# Antibody variants against a DUF3301 domain-containing protein

The target is a DUF3301 domain-containing protein from Pseudomonadota: MTLSSIVWTSLAIAFISFWWQGDMIKRLALQHLHQYFREQDLQLLDQTIVLKGVWPRRSDFGSLQLRRRYEFEFTSTGEARYQGLIELSGRRVHRIELEPHLLPDTHDRLQ

The starting antibody Fv, numbered sequentially along each chain, is: VH: EVQLVESGGGLVKPGGSLRLSCAASGFTVGVYYMHWVRQTPEKRLEWVATIYAIGGDTYFPDSVKGRFTISRDNAKNSLYLQMNSLRAEDTAVYYCARLPFVRIRGGNYVIDVWGQGTTVTVSS VL: DIVMTQTPLSLSVTPGQPASISCKSSQRLTDPDGNSELNWYLQKPGQSPQLLIYYASNRASGVPDRFSGSGSGTDFTLKISRVEAEDVGVYYCMQDYDEPLTFGGGTKVEIK

Predicted complex (target, then binder):
């Protein structure tokens, strides 16, 4: 009658391991966003990102990696909230996508 | 104005080394993936190296892995490609490029940035 | 590596006539949002490559509307509705879906 306990314990360990790895990747993603936003004079709202998807991908170097998508909100002038996403493959940032937004008090285009 | 300028190309013998430089202006190289792309005499385009700002992770195709190293100097806003153990097949025009990495959703246009290229010739 | 195959290898076009270039990939290039990470570049004679189309169908900054891209999955097409003299050069497709980034072999477009 402990087979159910073994199954539940194994699932709990797998979940904790997945969460821990995900937390590390989330912190790395925030580090990338903070650096990018500092350079572009943008502000990450609520100082957080929300995991929206995880799926497996094969690295070009043959290893299996998890690709993770996070969504966030940001502002340029403080008047409006804009949506963005950051997607990582393992530890590597794959892309950042931003909603169209007003540039902060400059005439620079987003680059 | 956003601009990339390559330098350091030249003639070198097989087995030699050469260091290419890429000076950027109008943007900070440290927040983008920066690339080296070469164009062979047959006009084929071939990706050679990538570096990303945070963490400094670098990526290379098998054809140059172990022979080429990419680096950047954020204080000079510059990108470098160190090429060692050069072979005749490495003869090409080398471009420094900022390919689109951060994109605007919803129909805004995106632009890439390429330098003018610097020629590397590897021959006896 | 994702192999990109362009056809035709060269194309001679009468000014004002349409042109069409095909690019096929060895793997699907569609991300979970349904966007295809396929780009088109033009290298005019004596110049470096310049981006024409990103996400298979979006025109880059300053690109005339006679250029259009279409396709999904593994089959992609660049169309020029009316070829002009300044459109001469070599056209490349490129995928940035996975590393290594790979280019098609190029299609030379010239005026007859």
């Amino acid at each position: 009658m402990t087979l159910s306990s073994i199954v539940w314990t194994s699932l709990a360990i797998a979940f904790i391991s997945f969460w821990w790895q995900g937390d590390m990747i989330k912190r790395l993603a925030l580090q990338h966003l903070h650096q990018y936003f500092r350079e572009q004079d943008l502000q990450l709202l609520d100082q957080t990102i929300v995991l929206k998807g995880v799926w497996p991908r094969r690295s070009d170097f043959g290893s299996l990696q998890l690709r993770r998508r996070y969504e966030f909100e940001f502002t340029s002038t403080g008047e409006a909230r804009y949506q963005g996403l950051i997607e990582l493959s393992g530890r590597r940032v794959h892309r950042i996508e931003l909603e169209p937004h007003l540039l902060p008090d400059t005439h620079d285009r987003l680059q | 104005e956003v601009q990339l300028v390559e330098s350091g190309g030249g003639l070198v013998k097989p087995g030699g080394s050469l260091r290419l430089s890429c000076a950027a202006s109008g943007f900070t190289v440290g927040v983008y993936y920066m690339h080296w792309v070469r164009q062979t005499p047959e006009k084929r385009l071939e990706w050679v190296a990538t570096i990303y700002a945070i963490g400094g992770d670098t990526y290379f195709p098998d054809s140059v892995k172990g022979r080429f190293t990419i680096s950047r100097d954020n204080a000079k806003n510059s990108l470098y490609l160190q090429m060692n153990s050069l072979r005749a097949e490495d003869t090409a025009v080398y471009y420094c490029a900022r390919l689109p990495f951060v994109r605007i959703r919803g129909g805004n246009y995106v632009i890439d940035v390429w330098g003018q290229g610097t020629t590397v010739t590897v021959s006896s | 590596d994702i192999v990109m195959t362009q056809t035709p290898l060269s194309l001679s076009v009468t000014p004002g006539q349409p042109a069409s270039i095909s690019c096929k990939s060895s793997q699907r290039l569609t991300d979970p949002d349904g966007n295809s990470e396929l780009n088109w570049y033009l290298q005019k004679p004596g110049q470096s490559p310049q981006l024409l189309i990103y996400y298979a169908s979006n025109r880059a900054s300053g690109v005339p509307d006679r250029f259009s891209g279409s396709g999904s999955g593994t089959d992609f097409t660049l169309k020029i509705s009316r070829v002009e003299a300044e459109d001469v050069g070599v056209y490349y497709c490129m995928q940035d879906y996975d590393e290594p980034l790979t280019f098609g072999g190029g299609t030379k477009v010239e005026i007859k």

Nothing here is measured: structures and effects on binding are all computed predictions.

## The heavy-chain loops

Round 1 tries VH G30N, and predicted affinity is essentially unchanged. The backbone of VH Gly30 hydrogen-bonds to target Gln35, whereas asparagine only grazes it, so that bond appears dispensable. The starting design remains the incumbent, the best so far and the base for each new mutation.

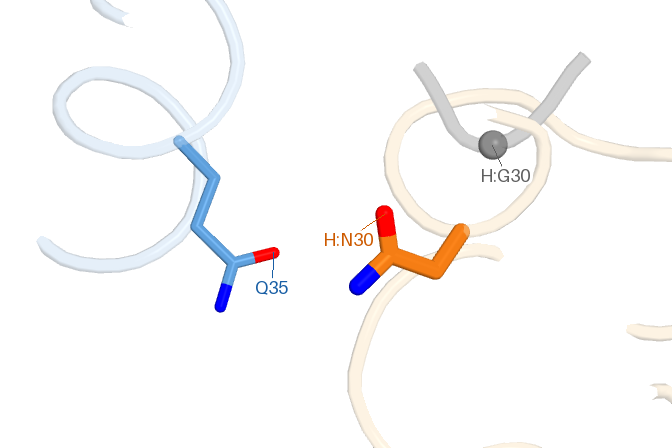
VH G30N beside target Gln35, with the old residue in gray, the new one in orange and the target in blue. Here and below, any dashes link polar atoms that lie close in one sampled model; the discussion ignores those that don't recur across predictions.

In round 2, VH I54P is predicted to be tolerated, without displacing the incumbent. Proline keeps isoleucine's packing against target Gln31 and His32 but loses Gln35. Other contacts come and go, including a new hydrogen bond from the VH Ala53 backbone to target His32, and the changes may cancel.

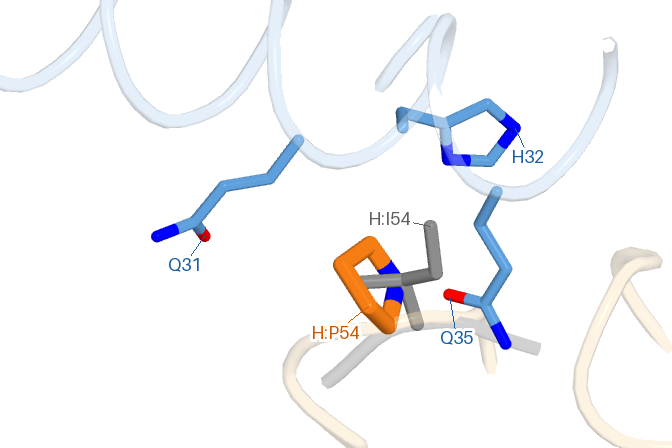
VH I54P with target Gln31, His32 and Gln35.

Round 3 makes VH R98Q, and predicted affinity falls. VH Arg98 has no consistent target contact, and the variant cannot be placed reliably, so contacts offer no explanation. The arginine may support CDR-H3 from its base.

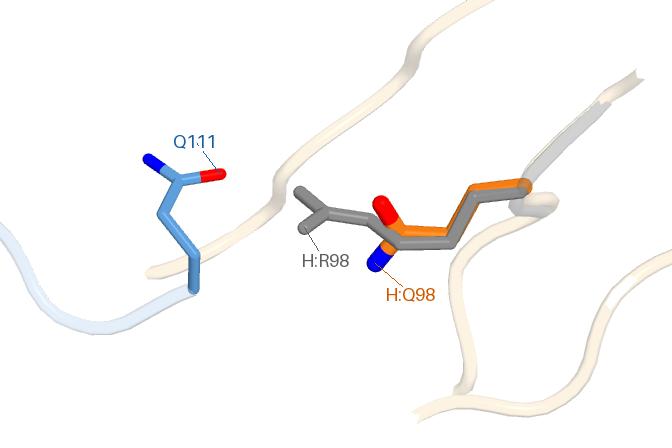
VH R98Q overlaid on the incumbent's pose, with target Gln111.

VH V31A/R105G, in round 4, is computed to be unfavorable. In the incumbent, VH Val31 rests on the target's helical Gln35, Tyr36 and Glu39, while VH Arg105 pairs backbones with target Leu98. The variant's position is uncertain; either reduced packing from alanine or added flexibility from glycine could be responsible.

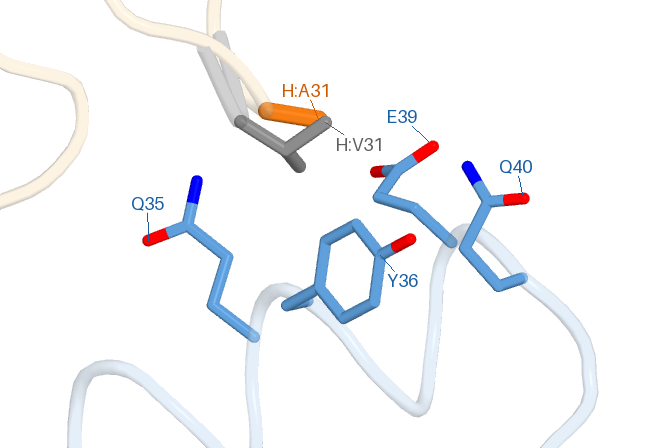
VH V31A overlaid on the incumbent's pose, with target Gln35, Tyr36, Glu39 and Gln40.

Round 5 combines VH I104W/VL D96N and is predicted to be damaging. VH Ile104 normally lies against target Leu98 and Pro100, and VL Asp96 just brushes target His94. Tryptophan may be too bulky, but with two mutations and no dependable pose, that is conjecture.

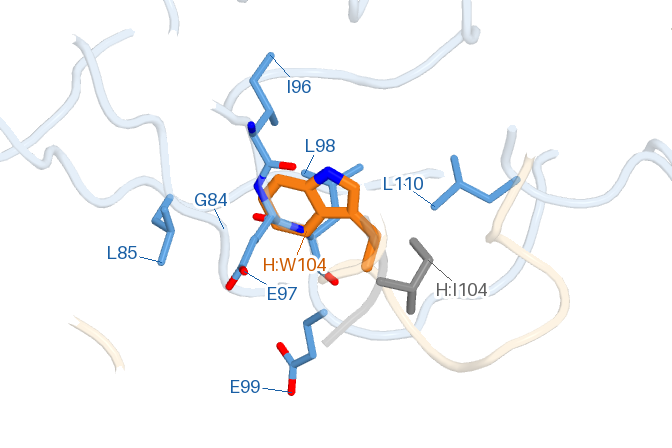
VH I104W superimposed on the incumbent's pose, with target residues including Ile96, Glu97 and Leu98.

With VH G30Q/N108P in round 6, predicted affinity falls. The modelled complex is too uncertain to show what happens at target Gln35. VH Asn108 has no persistent target contact, but since VH position 30 accepts asparagine, a proline distorting CDR-H3 is a plausible cause.

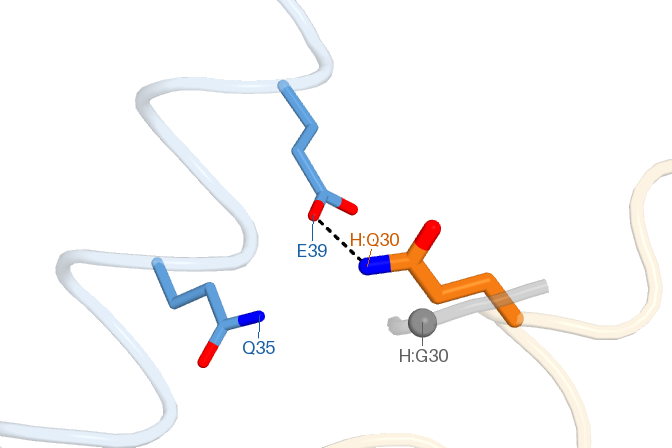
VH G30Q with target Gln35 and Glu39.

## CDR-H1 and the target's arginines

Round 7 introduces VH Y33D, and predicted affinity holds level. Tyrosine packs against target Arg92 and Val93 and hydrogen-bonds to the Val93 backbone. Aspartate exchanges these contacts for a salt bridge to Arg92, apparently an even trade.

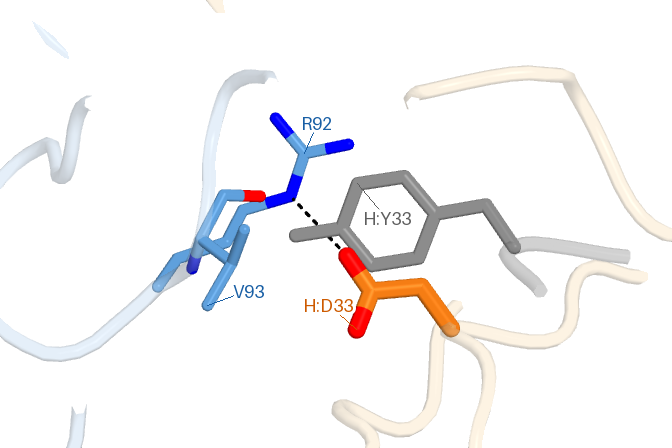
VH Y33D with target Arg92 and Val93.

VH T28G is predicted to be tolerated in round 8. Threonine packs against and hydrogen-bonds to target Glu39, which glycine scarcely reaches. Either that contact is worth little, or new packing between VH Tyr109 and target Leu110 compensates.

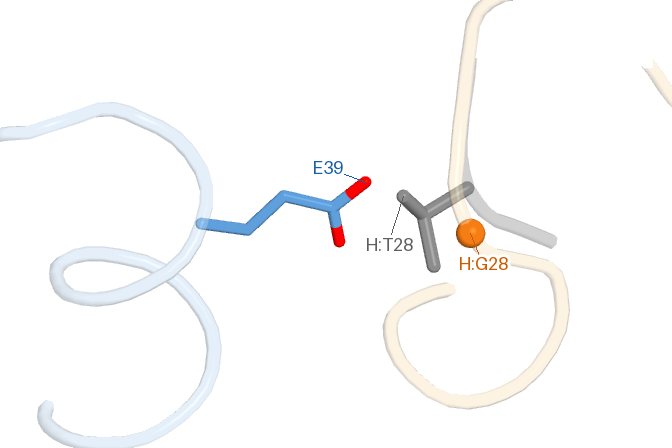
VH T28G with target Glu39.

Round 9, VH G30D/VL Y97N, is computed to be neutral. VH Asp30 lacks glycine's backbone bond to target Gln35, echoing the first round. VL Asn97 hydrogen-bonds to target Arg57 in place of tyrosine's packing, suggesting that either contact can serve. The starting design is still the incumbent.

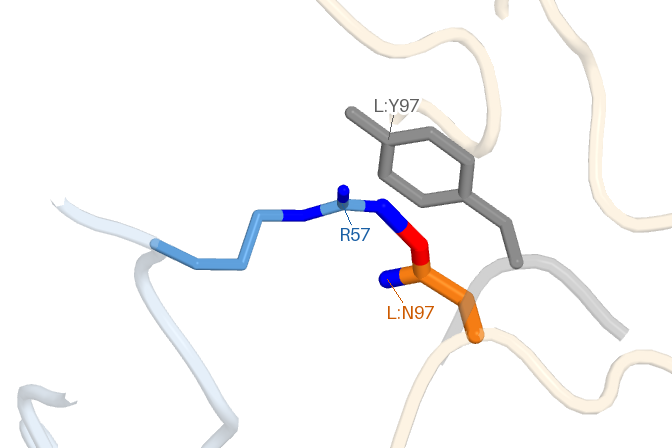
VL Y97N with target Arg57.

Round 10 introduces VH Y33N, and predicted affinity rises sharply. Asparagine sheds the ring's packing on target Arg92 and Val93 but retains the hydrogen bond to the Val93 backbone. Meanwhile, VH Val31 gains a backbone bond to target His32 and loses packing on Glu39, and VH Asp57 gains packing on target Arg91.

Aspartate at VH position 33 also allows the His32 bond, so small size alone seems insufficient. The likely advantage is a compact, neutral side chain that can still donate a hydrogen bond to the target backbone. This variant becomes the incumbent.

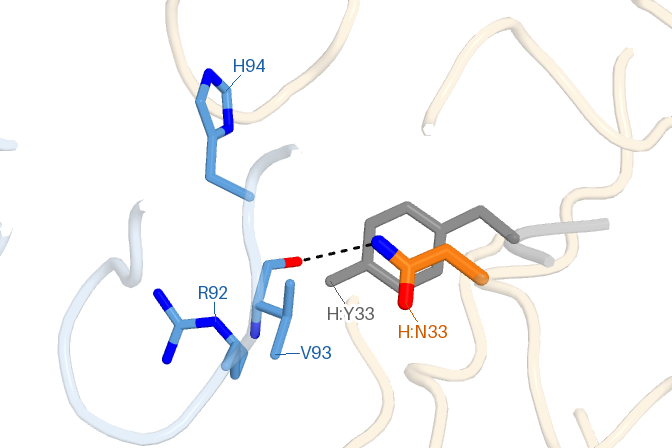
VH Y33N with target Arg92, Val93 and His94.

In round 11, VH T28L/VL E99Y is predicted to be severely damaging. The incumbent's VH Thr28 backbone bonds to target Glu39, and VL Glu99 forms a salt bridge with target Arg92. No trustworthy pose emerges. Because VH position 28 accepts glycine, the lost charge is the more natural suspect, although leucine's bulk cannot be excluded.

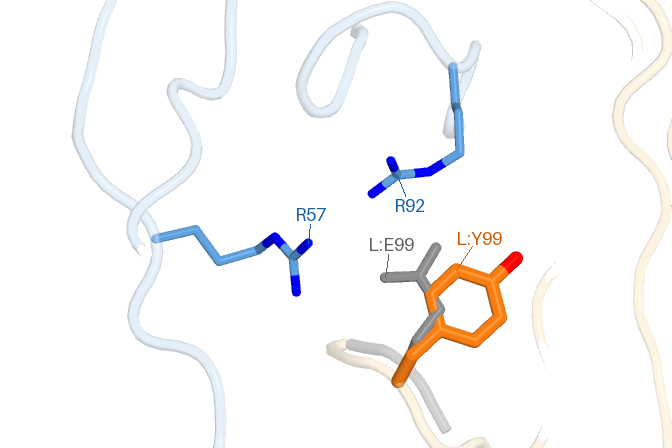
VL E99Y overlaid on the incumbent's pose, with target Arg57 and Arg92.

Round 12 tests VH D57W alone, and predicted affinity falls steeply. This CDR-H2 aspartate nestles against target Arg91 and Arg92 and forms a salt bridge with the former. Tryptophan's contacts cannot be read reliably, but a large, uncharged ring probably suits these arginines much less than a short acid does.

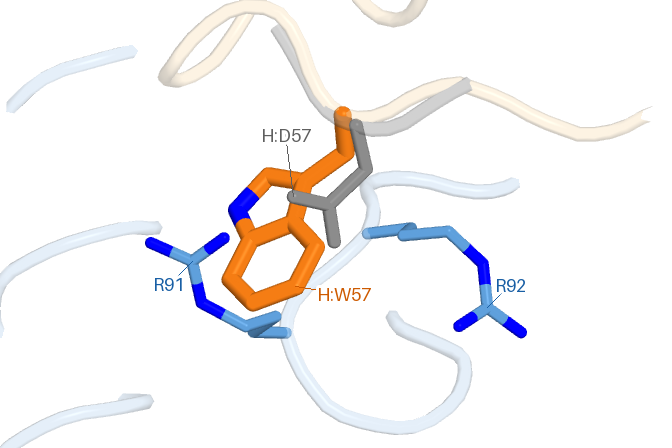
VH D57W superimposed on the incumbent's pose, with target Arg91 and Arg92.

## CDR-H2 and CDR-L1

VH A53N/VL P32Y, in round 13, is computed to be unfavorable. VL Tyr32 keeps proline's contact with target Trp55, adds packing on Gly53 and Arg69, and bonds to the backbone of target Lys52. VH Asn53, like alanine, makes only glancing contact. The antibody shifts, however, and VH Val31 and VH Phe101 lose their interactions with target His32, which may outweigh the local gains.

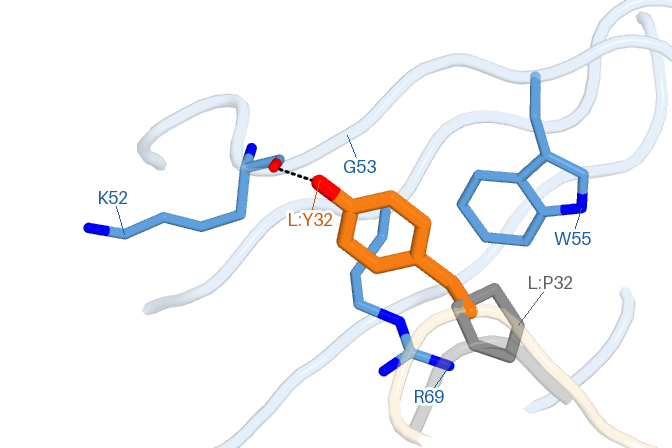
VL P32Y with target Lys52, Gly53, Trp55 and Arg69.

Round 14 pairs VH Y52L/VL N35Y, and predicted affinity falls. VH Leu52 still packs against target Arg92, and VL Tyr35 reaches target Arg95, whereas asparagine has no stable partner. Two salt bridges disappear, from VL Asp31 to target Arg95 and from VL Asp98 to target Arg57. The extra packing may not repay that loss.

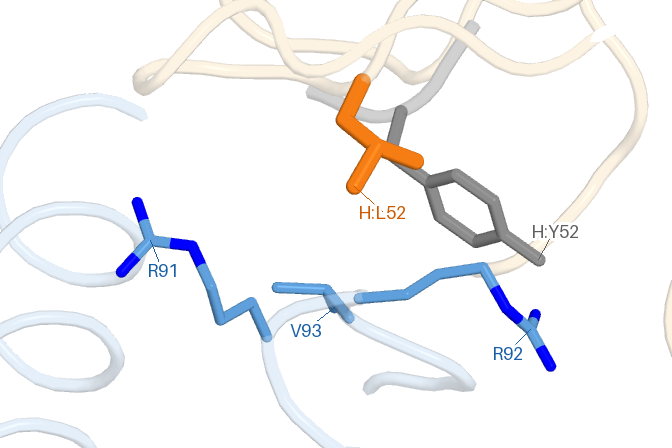
VH Y52L with target Arg91, Arg92 and Val93.

## CDR-H3 along the target strand

Round 15, VH Y52F/V102S, is predicted to be damaging. VH Phe52 retains contact with target Arg92 and adds His94. VH Ser102 makes a backbone bond to target Glu97 but gives up valine's packing on target Tyr36, Ile96 and Leu98, and the pose moves. Uncovering that hydrophobic patch is a likely cost, though the two mutations are not separated.

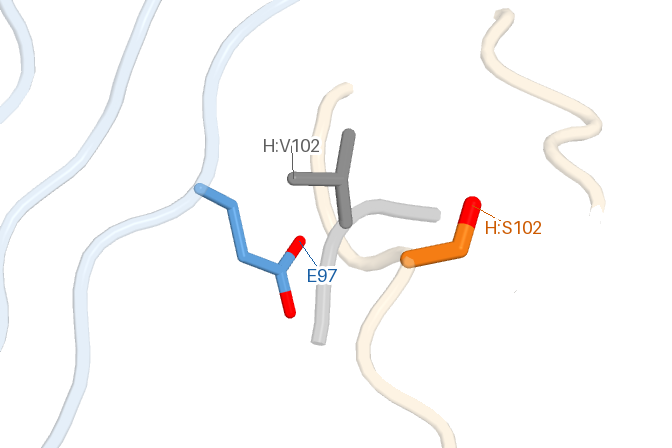
VH V102S with target Glu97, the incumbent overlaid on the variant's pose.

Round 16, VH V31L/R103Y, is predicted to be advantageous. VH Leu31 keeps the backbone bond to target His32 and packs against Gln35 and Glu39 instead of Tyr36. VH Tyr103 preserves backbone pairing with target Ile96 and Leu98 while lying across Arg95 and Glu97. It also removes a positive charge close to target Arg95. Better helix packing and reduced repulsion could each contribute, and both mutations enter the incumbent.

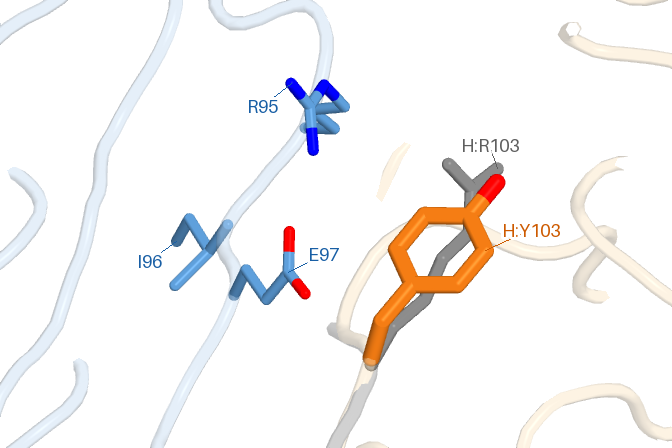
VH R103Y with target Arg95, Ile96 and Glu97.

With VH Y52W/F101Y in round 17, predicted affinity falls a long way. VH Trp52 still contacts target Arg92. VH Tyr101 keeps its backbone bond to target Ile96, but trades packing on His32 and His94 for a hydrogen bond to His32. The VH Leu31 backbone loses its own bond to that histidine, and two VL backbone bonds to the target also vanish. The added hydroxyl, the larger tryptophan ring or both may disturb the fit.

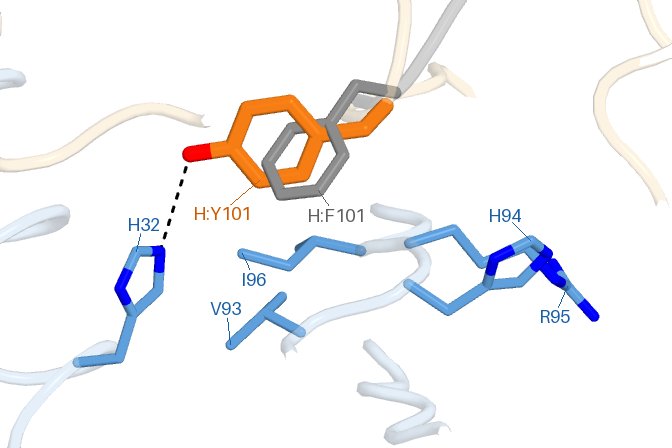
VH F101Y with target His32, Val93, His94, Arg95 and Ile96.

## The interface as a whole

The best design carries VH V31L/Y33N/R103Y. Its predicted affinity is far above that of the start, and its interface is modelled with moderate confidence.

Its sequence is: VH: EVQLVESGGGLVKPGGSLRLSCAASGFTVGLYNMHWVRQTPEKRLEWVATIYAIGGDTYFPDSVKGRFTISRDNAKNSLYLQMNSLRAEDTAVYYCARLPFVYIRGGNYVIDVWGQGTTVTVSS VL: DIVMTQTPLSLSVTPGQPASISCKSSQRLTDPDGNSELNWYLQKPGQSPQLLIYYASNRASGVPDRFSGSGSGTDFTLKISRVEAEDVGVYYCMQDYDEPLTFGGGTKVEIK

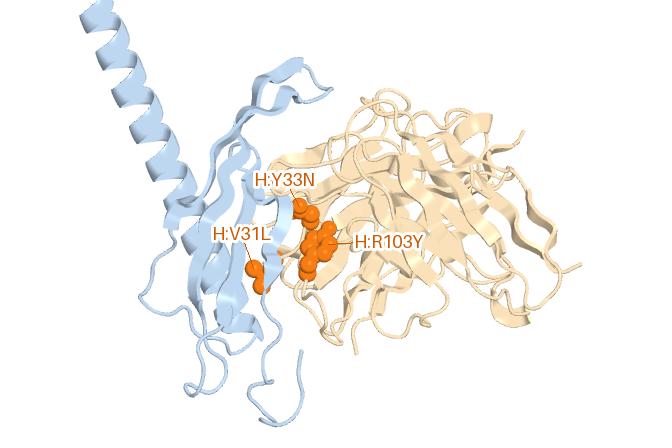
The final complex, with the target in pale blue, the binder in pale orange and the side chains that differ from the start as orange spheres.

The predictions favor a CDR-H3 that pairs backbones with the target strand at Ile96 and Leu98. Hydrophobic and aromatic side chains surround that pairing: VH Phe101 against target His32, VH Val102 against target Tyr36 and Ile96, VH Tyr103 over target Arg95 and Glu97, and VH Ile104 beside target Leu98. In CDR-H1, the clearest preference is for a small, neutral hydrogen-bond donor at VH position 33, while VH Leu31 is supported only together with VH Tyr103.

The target's arginines appear to call for acids, especially VH Asp57 at Arg91, and probably VL Glu99 at Arg92 and VL Asp31 and VL Asp33 around Arg69 and Arg95. VH positions 28, 30 and 54 and VL position 97 accept some variation.

The predictions argue against replacing VH Asp57 with a bulky aromatic or VH Arg98 with glutamine. Less certainly, because the evidence comes from paired mutations, they discourage losing VL Glu99, replacing VH Tyr52, making the hydrophobic CDR-H3 residues more polar, and adding bulk that gains local contacts at the expense of existing ones.